Designing a minibinder against a YchJ-like protein from Oxalobacter

A tryptophan on one of the target's strands, together with neighbouring tyrosines, offered a broad aromatic surface to a 64-residue minibinder. The target was a YchJ-like middle NTF2-like domain-containing protein from Oxalobacter, possibly represented here by just one domain. All structures were predictions, and every binding outcome was computed from their interfaces rather than measured.

Target sequence: MSKTEQKACPCGNPSYADCCQPYLEGKARPPDAVSLMRSRYTAYVLENEEYLRLTWAEENRPSGVIIEKKQPTKWIGLKILRDQEHEDRATVEFIASYKVNGRMQKLHEISRFVKEGSEWVYFDGTYF

Starting binder sequence: NAYRVAAGMFAPLIMGLAESDSEKDLRFLEKLVERRSKEGNRAARDIVELSKEAIEEVRRRLAQ

This is the structural model for those sequences.
Amino acid sequence: MSKTEQKACPCGNPSYADCCQPYLEGKARPPDAVSLMRSRYTAYVLENEEYLRLTWAEENRPSGVIIEKKQPTKWIGLKILRDQEHEDRATVEFIASYKVNGRMQKLHEISRFVKEGSEWVYFDGTYF
Amino acid sequence: NAYRVAAGMFAPLIMGLAESDSEKDLRFLEKLVERRSKEGNRAARDIVELSKEAIEEVRRRLAQ
């Protein structure tokens, strides 16, 4: 047994190496908004700010800290409810379970995505 | 209410903290407002607005 064996993807798919890892490593780009959304969720779990910044629509991109380390969020799981894609715009609706200060929370979000050139990027989210 | 913001992971963090009754969490939110109020981008403005609402909720609980 090895501690370096392949692990599940934080986004919920069985294999990190076959799901989000190539995107986070820049070896491939997400082909659709759902794949982008899953990879950004995984980037939050793995605290990959560079990937989050790169995949954020330029006009809405934060200039400061993206991941708060002094008040960490523990991500528990992700469930995608539905998605729509039309031309260069898309939405993904999902529920994510997470903990802050040991308290279980649920995030219900509809994320909007747009294309900049040929690549999908995150635009903003509607939170319920 | 639904919120449309470009705050990323700060949105669920702030929404989770809004349910707190802790002075420590209140101080964290206040510092977040202070730091982000000096940034001139939409993400910072959204973070500040969400944080101010959360601060009011936490203060209400602490006063009970």
């Amino acid at each position: 047994m090895s501690k370096t064996e392949q692990k599940a993807c934080p986004c919920g798919n069985p294999s990190y190496a076959d799901c989000c890892q190539p995107y986070l490593e820049g070896k491939a780009r997400p082909p659709d908004a759902v794949s982008l959304m899953r990879s950004r969720y995984t980037a939050y779990v793995l605290e990959n700010e560079e990937y989050l910044r790169l995949t954020w629509a330029e006009e809405n991109r934060p200039s400061g800290v993206i991941i708060e380390k002094k008040q960490p969020t523990k991500w528990i799981g992700l469930k995608i409810l539905r998605d729509q894609e039309h031309e260069d715009r898309a939405t993904v609706e999902f529920i994510a379970s997470y903990k802050v200060n040991g308290r279980m929370q649920k995030l219900h979000e509809i994320s909007r995505f747009v294309k900049e050139g040929s690549e999908w990027v995150y635009f903003d989210g509607t939170y319920f | 209410n639904a919120y449309r913001v470009a705050a990323g992971m700060f949105a669920p963090l702030i929404m989770g903290l809004a349910e707190s009754d802790s002075e420590k969490d209140l101080r964290f939110l206040e510092k977040l407002v202070e730091r982000r109020s000096k940034e001139g981008n939409r993400a910072a403005r959204d973070i500040v607005e969400l944080s101010k609402e959360a601060i009011e909720e936490v203060r209400r609980r602490l006063a009970q």

That tryptophan was the target's W75, and M9 and P12 of the binder's first helix rested against it. A short binder strand paired with the target's backbone at G125 and Y127, while the second and third helices reached toward the target loop around P62 to Q71. Each round tested a single substitution in the current lead, the best design up to that point.

Round 1 introduced Y3K in the binder's strand, and it was predicted to improve binding. Tyrosine and lysine made the same backbone hydrogen bond with the target's Y127, as expected of a bond that needs no side chain. Elsewhere, binder F10 lost contact with target V65. These contacts did not explain the gain, but K3 was carried forward.

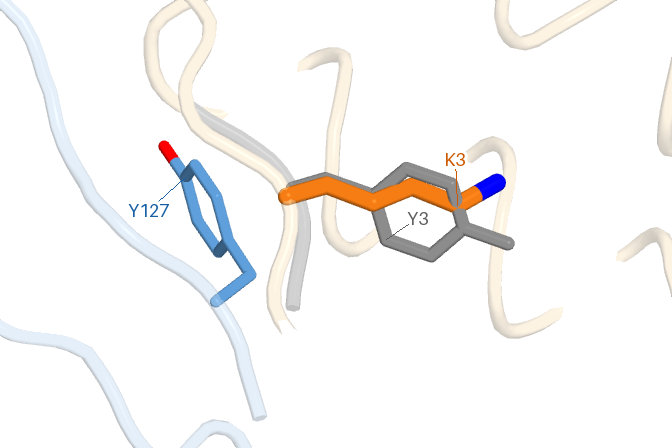
Y3K is shown beside target Y127, with the old side chain in gray, the new one in orange and the target's residues in blue. Here and below, any dashes link polar atoms that lie close in one sampled model; the text goes by what most predictions agree on, which may be fewer bonds.

In round 2, M15F in the first helix came out ahead in the prediction. Methionine had rested on the target's Y127, and phenylalanine reached L107 as well, suggesting that a flat, nonpolar ring suited this surface. Binder A6 also gained contact with target D124, although A2 left target F128 and the backbone bonds from K3 and G8 to target Y127 disappeared. F15 joined the current lead.

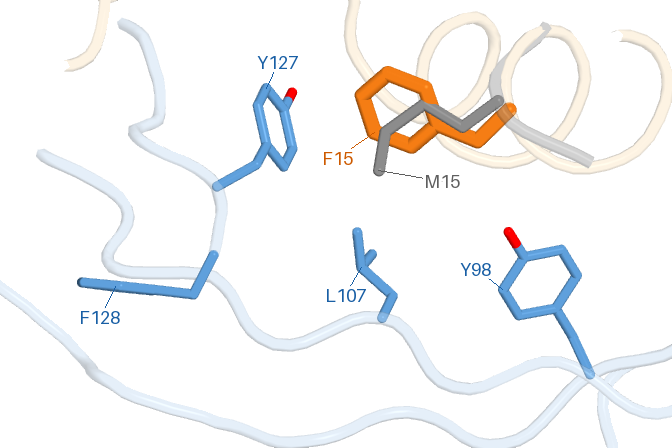
M15F is shown with target Y98, L107, Y127 and F128.

F28L, in the second helix, was predicted to diminish binding in round 3. Phenylalanine had lain against the target's E68 and Q71, whereas leucine reached only Q71. Polar side chains have nonpolar stems that a ring can cover, and the smaller leucine probably covered too little of them. F28 stayed.

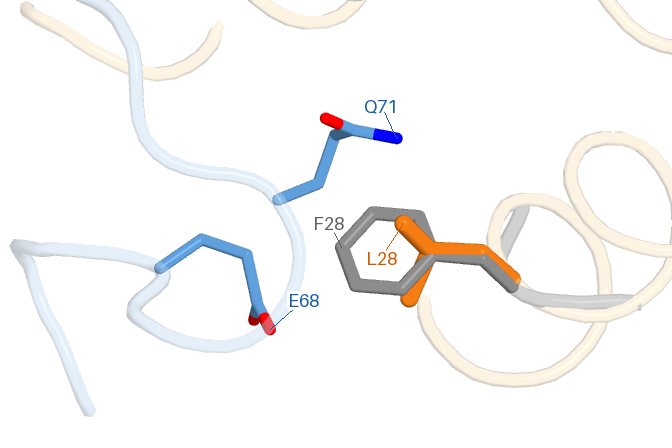
F28L is shown with target E68 and Q71.

Round 4 tried P12W in the first helix, and the predicted effect was negative. Proline had nestled against the target's W75, Y98 and L107, with a backbone hydrogen bond to Y98. Tryptophan kept all of this, extended to Y41, F94, A96 and Y127, and hydrogen-bonded to E109. The added contacts thus failed to account for the outcome. Perhaps proline's rigidity near the start of the helix mattered more than extra surface, and P12 was retained.

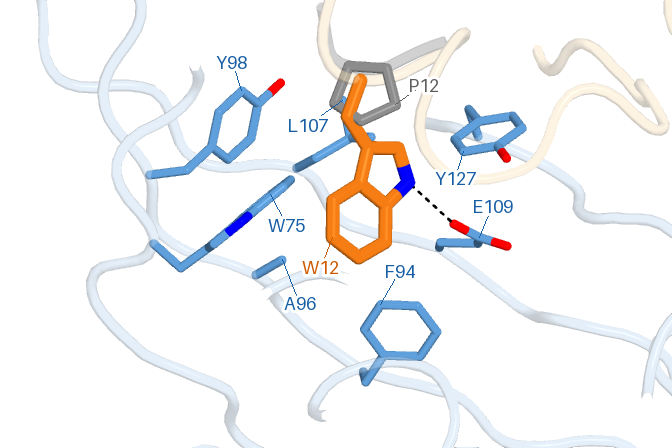
P12W is shown with target W75, F94, A96, Y98, L107, E109 and Y127.

At the same position, P12Q came out far behind in the prediction for round 5. Glutamine preserved proline's contacts and added a hydrogen bond to the target's T73. However, it put a flexible, polar side chain among aromatic and aliphatic ones, where shedding water may have been costly. Both replacements were consistent with a preference for a compact, rigid, nonpolar residue, so proline remained.

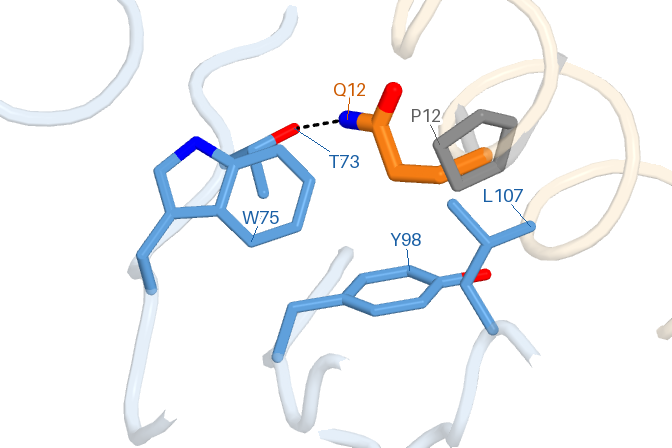
P12Q is shown with target T73, W75, Y98 and L107.

Round 6 placed L17Y farther along the first helix and was predicted to impair binding. Leucine had touched the target's Q71 and V100. Tyrosine did too, adding a hydrogen bond to Q71 and contact with N101, but binder L13 lost its hold on both Q71 and V100. The larger ring may have made its contacts at its neighbour's expense. The current lead kept L17.

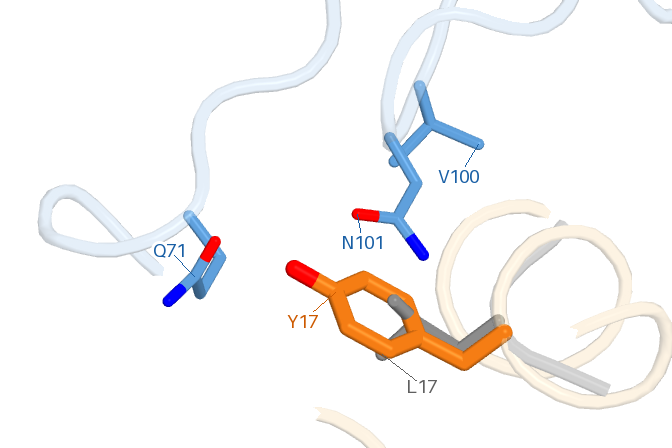
L17Y is shown with target Q71, V100 and N101.

The predicted effect of R36H, in the second helix, was negative in round 7. Arginine had hydrogen-bonded to the backbone of the target's V65, while histidine only grazed that residue. Being shorter and usually uncharged, histidine was probably less able to reach and satisfy an exposed backbone oxygen. It was not adopted.

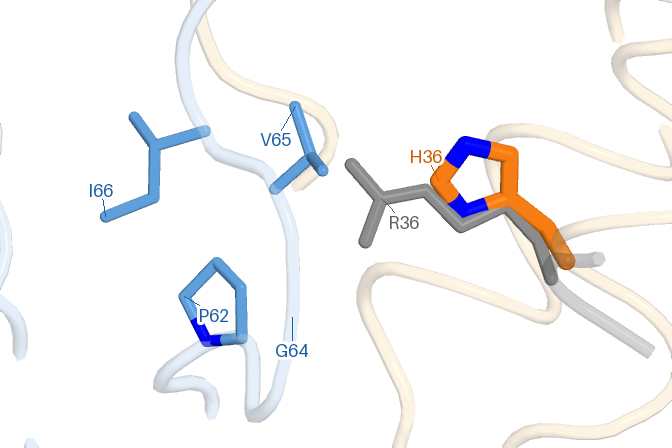
R36H is shown with target P62, G64, V65 and I66.

In round 8, F10D in the first helix was predicted to diminish binding sharply. Phenylalanine had leaned on the target's I66 and E68. The aspartate variant could not be placed with confidence, so its contacts were unknown. Trading a nonpolar ring for a negative charge beside an isoleucine and a glutamate plausibly removed packing and added repulsion. F10 stayed.

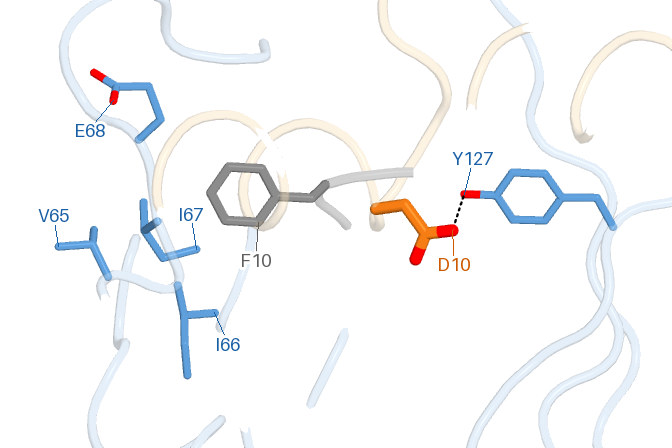
F10D is shown with target V65, I66, I67, E68 and Y127.

E39K, in the loop after the second helix, came out behind in the prediction for round 9. Glutamate had hydrogen-bonded to the target's S63, but lysine hardly met it. Reversing the charge replaced a hydrogen-bond acceptor with a donor, which may have suited this loop less well, though several contacts elsewhere also shifted. E39 was kept.

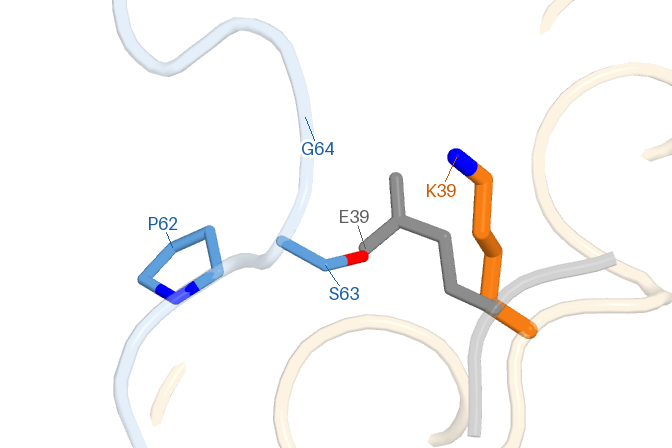
E39K is shown with target P62, S63 and G64.

Round 10 tested R36K, which was predicted to boost binding. Like arginine, and unlike histidine, lysine hydrogen-bonded to the backbone of the target's V65. New contacts appeared from binder D25 to target Q71, binder N41 to target R61, and binder A43 to target W56. A slimmer side chain that retained reach and charge may have let this face settle more closely. K36 entered the current lead.

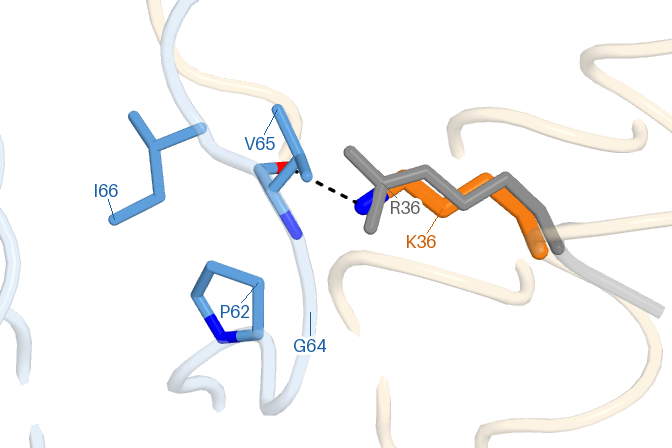
R36K is shown with target P62, G64, V65 and I66.

F10L was predicted to impair binding in round 11. In the current lead, phenylalanine covered the target's V65, I66 and E68, and leucine merely brushed them. The setback was milder than with aspartate, suggesting that nonpolar character helped but that the ring's size was needed too. Phenylalanine remained.

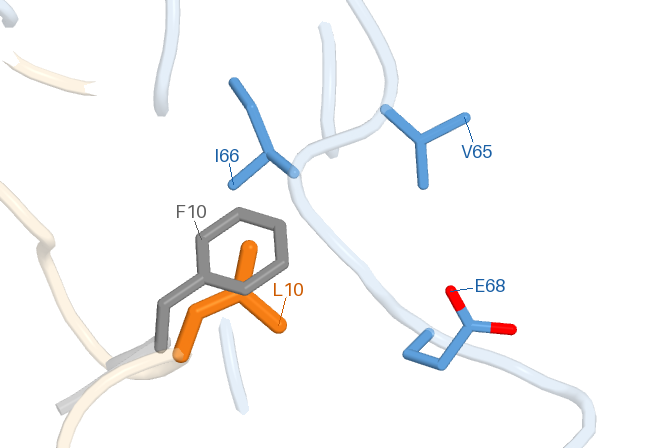
F10L is shown with target V65, I66 and E68.

For R35Y in the second helix, tested in round 12, the predicted effect was strongly negative. By this stage arginine formed a salt bridge with the target's E68, whereas tyrosine found no lasting partner. Hydrogen bonds from binder D25 to target Q71 and from binder E39 to the backbone of target S63 also vanished. The charge pair may have steadied this whole stretch, and R35 was retained.

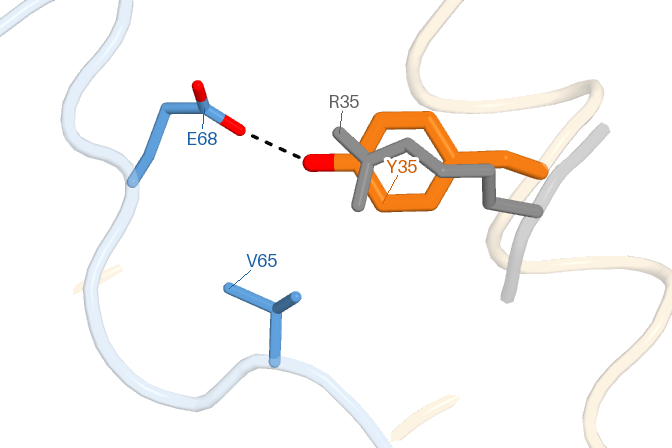
R35Y is shown with target V65 and E68.

Round 13 brought N41H, in the loop before the third helix, and it fell far behind in the prediction. Asparagine had hydrogen-bonded to the target's R61 backbone and to S63, while touching R61 and P62. Histidine still touched P62 but bonded only to S63, losing R61, and binder E39 lost its bond to the S63 backbone. The bulkier ring probably disturbed a closely fitted polar network. N41 stayed.

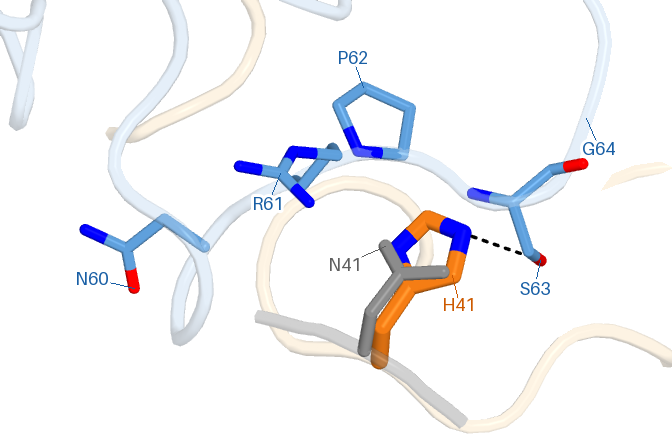
N41H is shown with target N60, R61, P62, S63 and G64.

In round 14, R42Y in the third helix was predicted to impair binding severely. Arginine had rested on the target's N60 and formed a salt bridge with D124. Tyrosine only skimmed E59 and N60, and binder A6 and G8 lost their contacts with target D124 and Y122, respectively. Losing the positive charge beside an acidic residue was a likely cause, and the substitution was dropped.

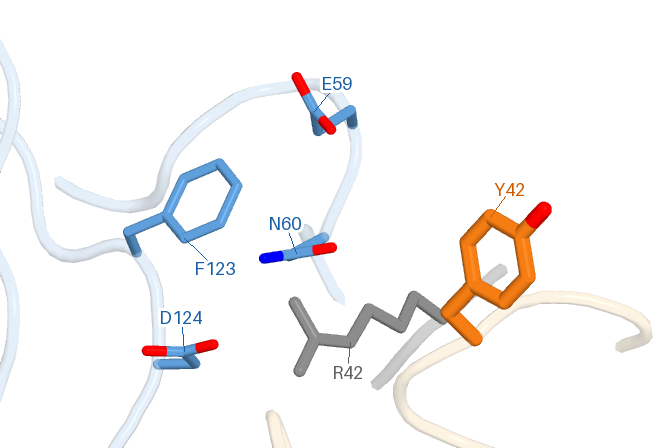
R42Y is shown with target E59, N60, F123 and D124.

R42Q followed in round 15 and was predicted to diminish binding, though less than tyrosine. Glutamine likewise made only glancing contact with the target's E59 and N60 and lost the salt bridge, but binder A6 kept its contact with target D124. Together, the two neutral replacements suggested that the charge mattered, with a bulky ring adding a further cost. Arginine remained.

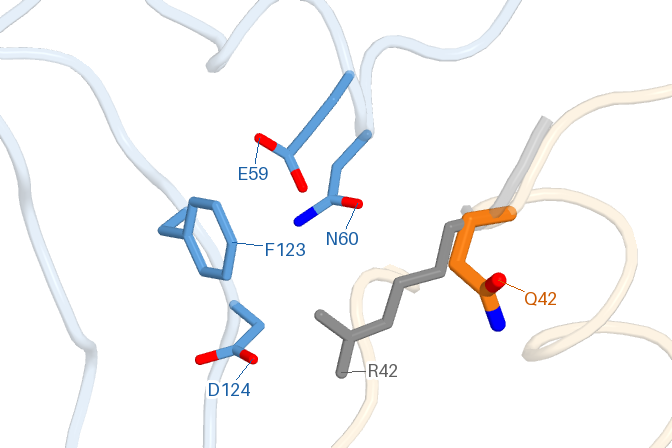
R42Q is shown with target E59, N60, F123 and D124.

Round 16 tried L17W, and the predicted effect was negative. Leucine had contacted the target's Q71 and V100, but tryptophan retained only Q71. Binder L13 also came away from V100, as it had with tyrosine. This spot seemed to suit a modest aliphatic side chain better than a large ring, and L17 was kept.

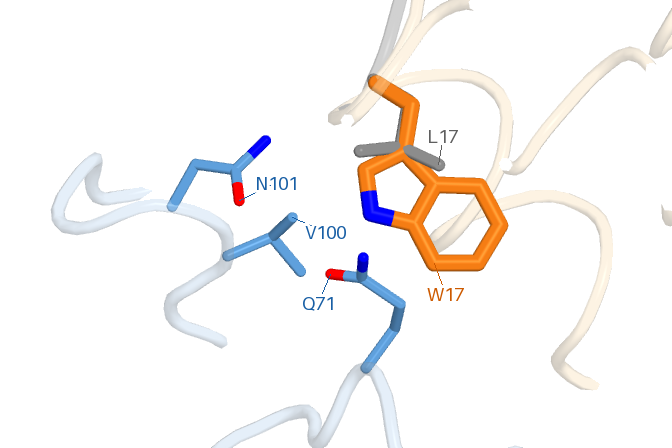
L17W is shown with target Q71 and V100.

K3Y restored the original strand residue in round 17 and came out behind in the prediction. Lysine now made little contact with the target's G125, T126 and Y127. Tyrosine regained the backbone bond to Y127, while binder A43 lost target W56. The result agreed with round 1, and again the local contacts did not explain it. K3 stayed.

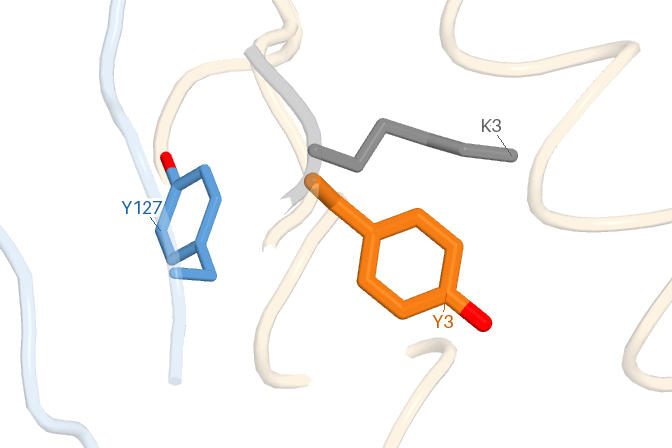
K3Y is shown with target Y127.

In round 18, M9F in the first helix was predicted to improve binding. Methionine had sat against the target's Y44, W75 and F94, with a backbone hydrogen bond to Y44. Phenylalanine preserved these contacts and added Y41 and L107, probably filling the aromatic pocket more completely. Binder R4 also met target T126, and binder E19 formed a salt bridge with target R103. F9 was carried forward.

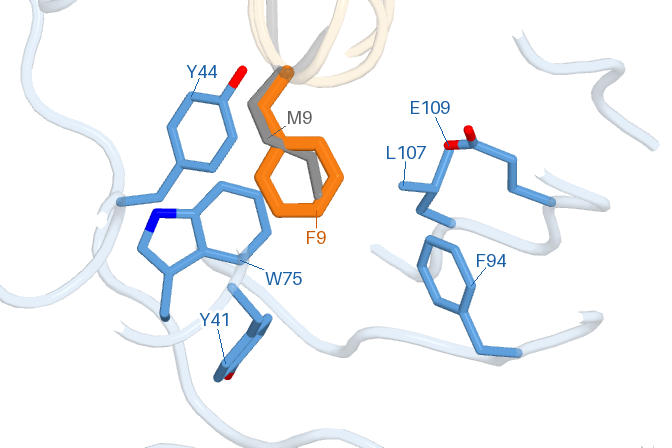
M9F is shown with target Y41, Y44, W75, F94, L107 and E109.

The best design therefore combined Y3K, M9F, M15F and R36K. It came out far ahead of the start in the prediction, with a confidently modelled interface.

Final binder sequence: NAKRVAAGFFAPLIFGLAESDSEKDLRFLEKLVERKSKEGNRAARDIVELSKEAIEEVRRRLAQ

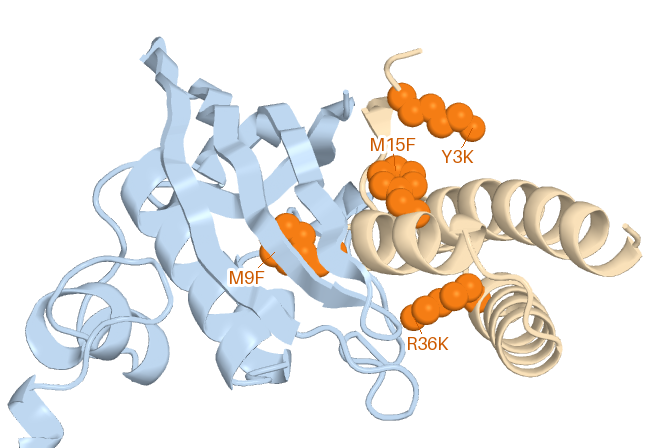
The whole final complex is shown with the target in pale blue, the binder in pale orange and the side chains that differ from the start as orange spheres.

For this target, the predictions favored a nonpolar first helix with closely matched side chains: F9 in the pocket around target Y41, Y44, W75 and F94, a compact P12 against target W75, Y98 and L107, and F15 on target Y127. They also favored rings at binder positions 10 and 28, near target E68, and leucine at 17, beside target Q71 and V100.

Around that core, they favored binder R35 and R42 as charge partners for target E68 and D124, K36 as a long donor to the target's V65 backbone, and E39 and N41 for hydrogen bonds along the target's R61 to G64 loop. Lysine was preferred to tyrosine at binder position 3, for unclear reasons.

The predictions argued against an acid at binder position 10, a polar or bulky replacement at 12, large rings at 17, histidine at 36 or 41, lysine at 39, and neutral residues at 35 or 42. Extra contacts alone did not ensure better predicted binding, so each was worth weighing against what the substitution displaced.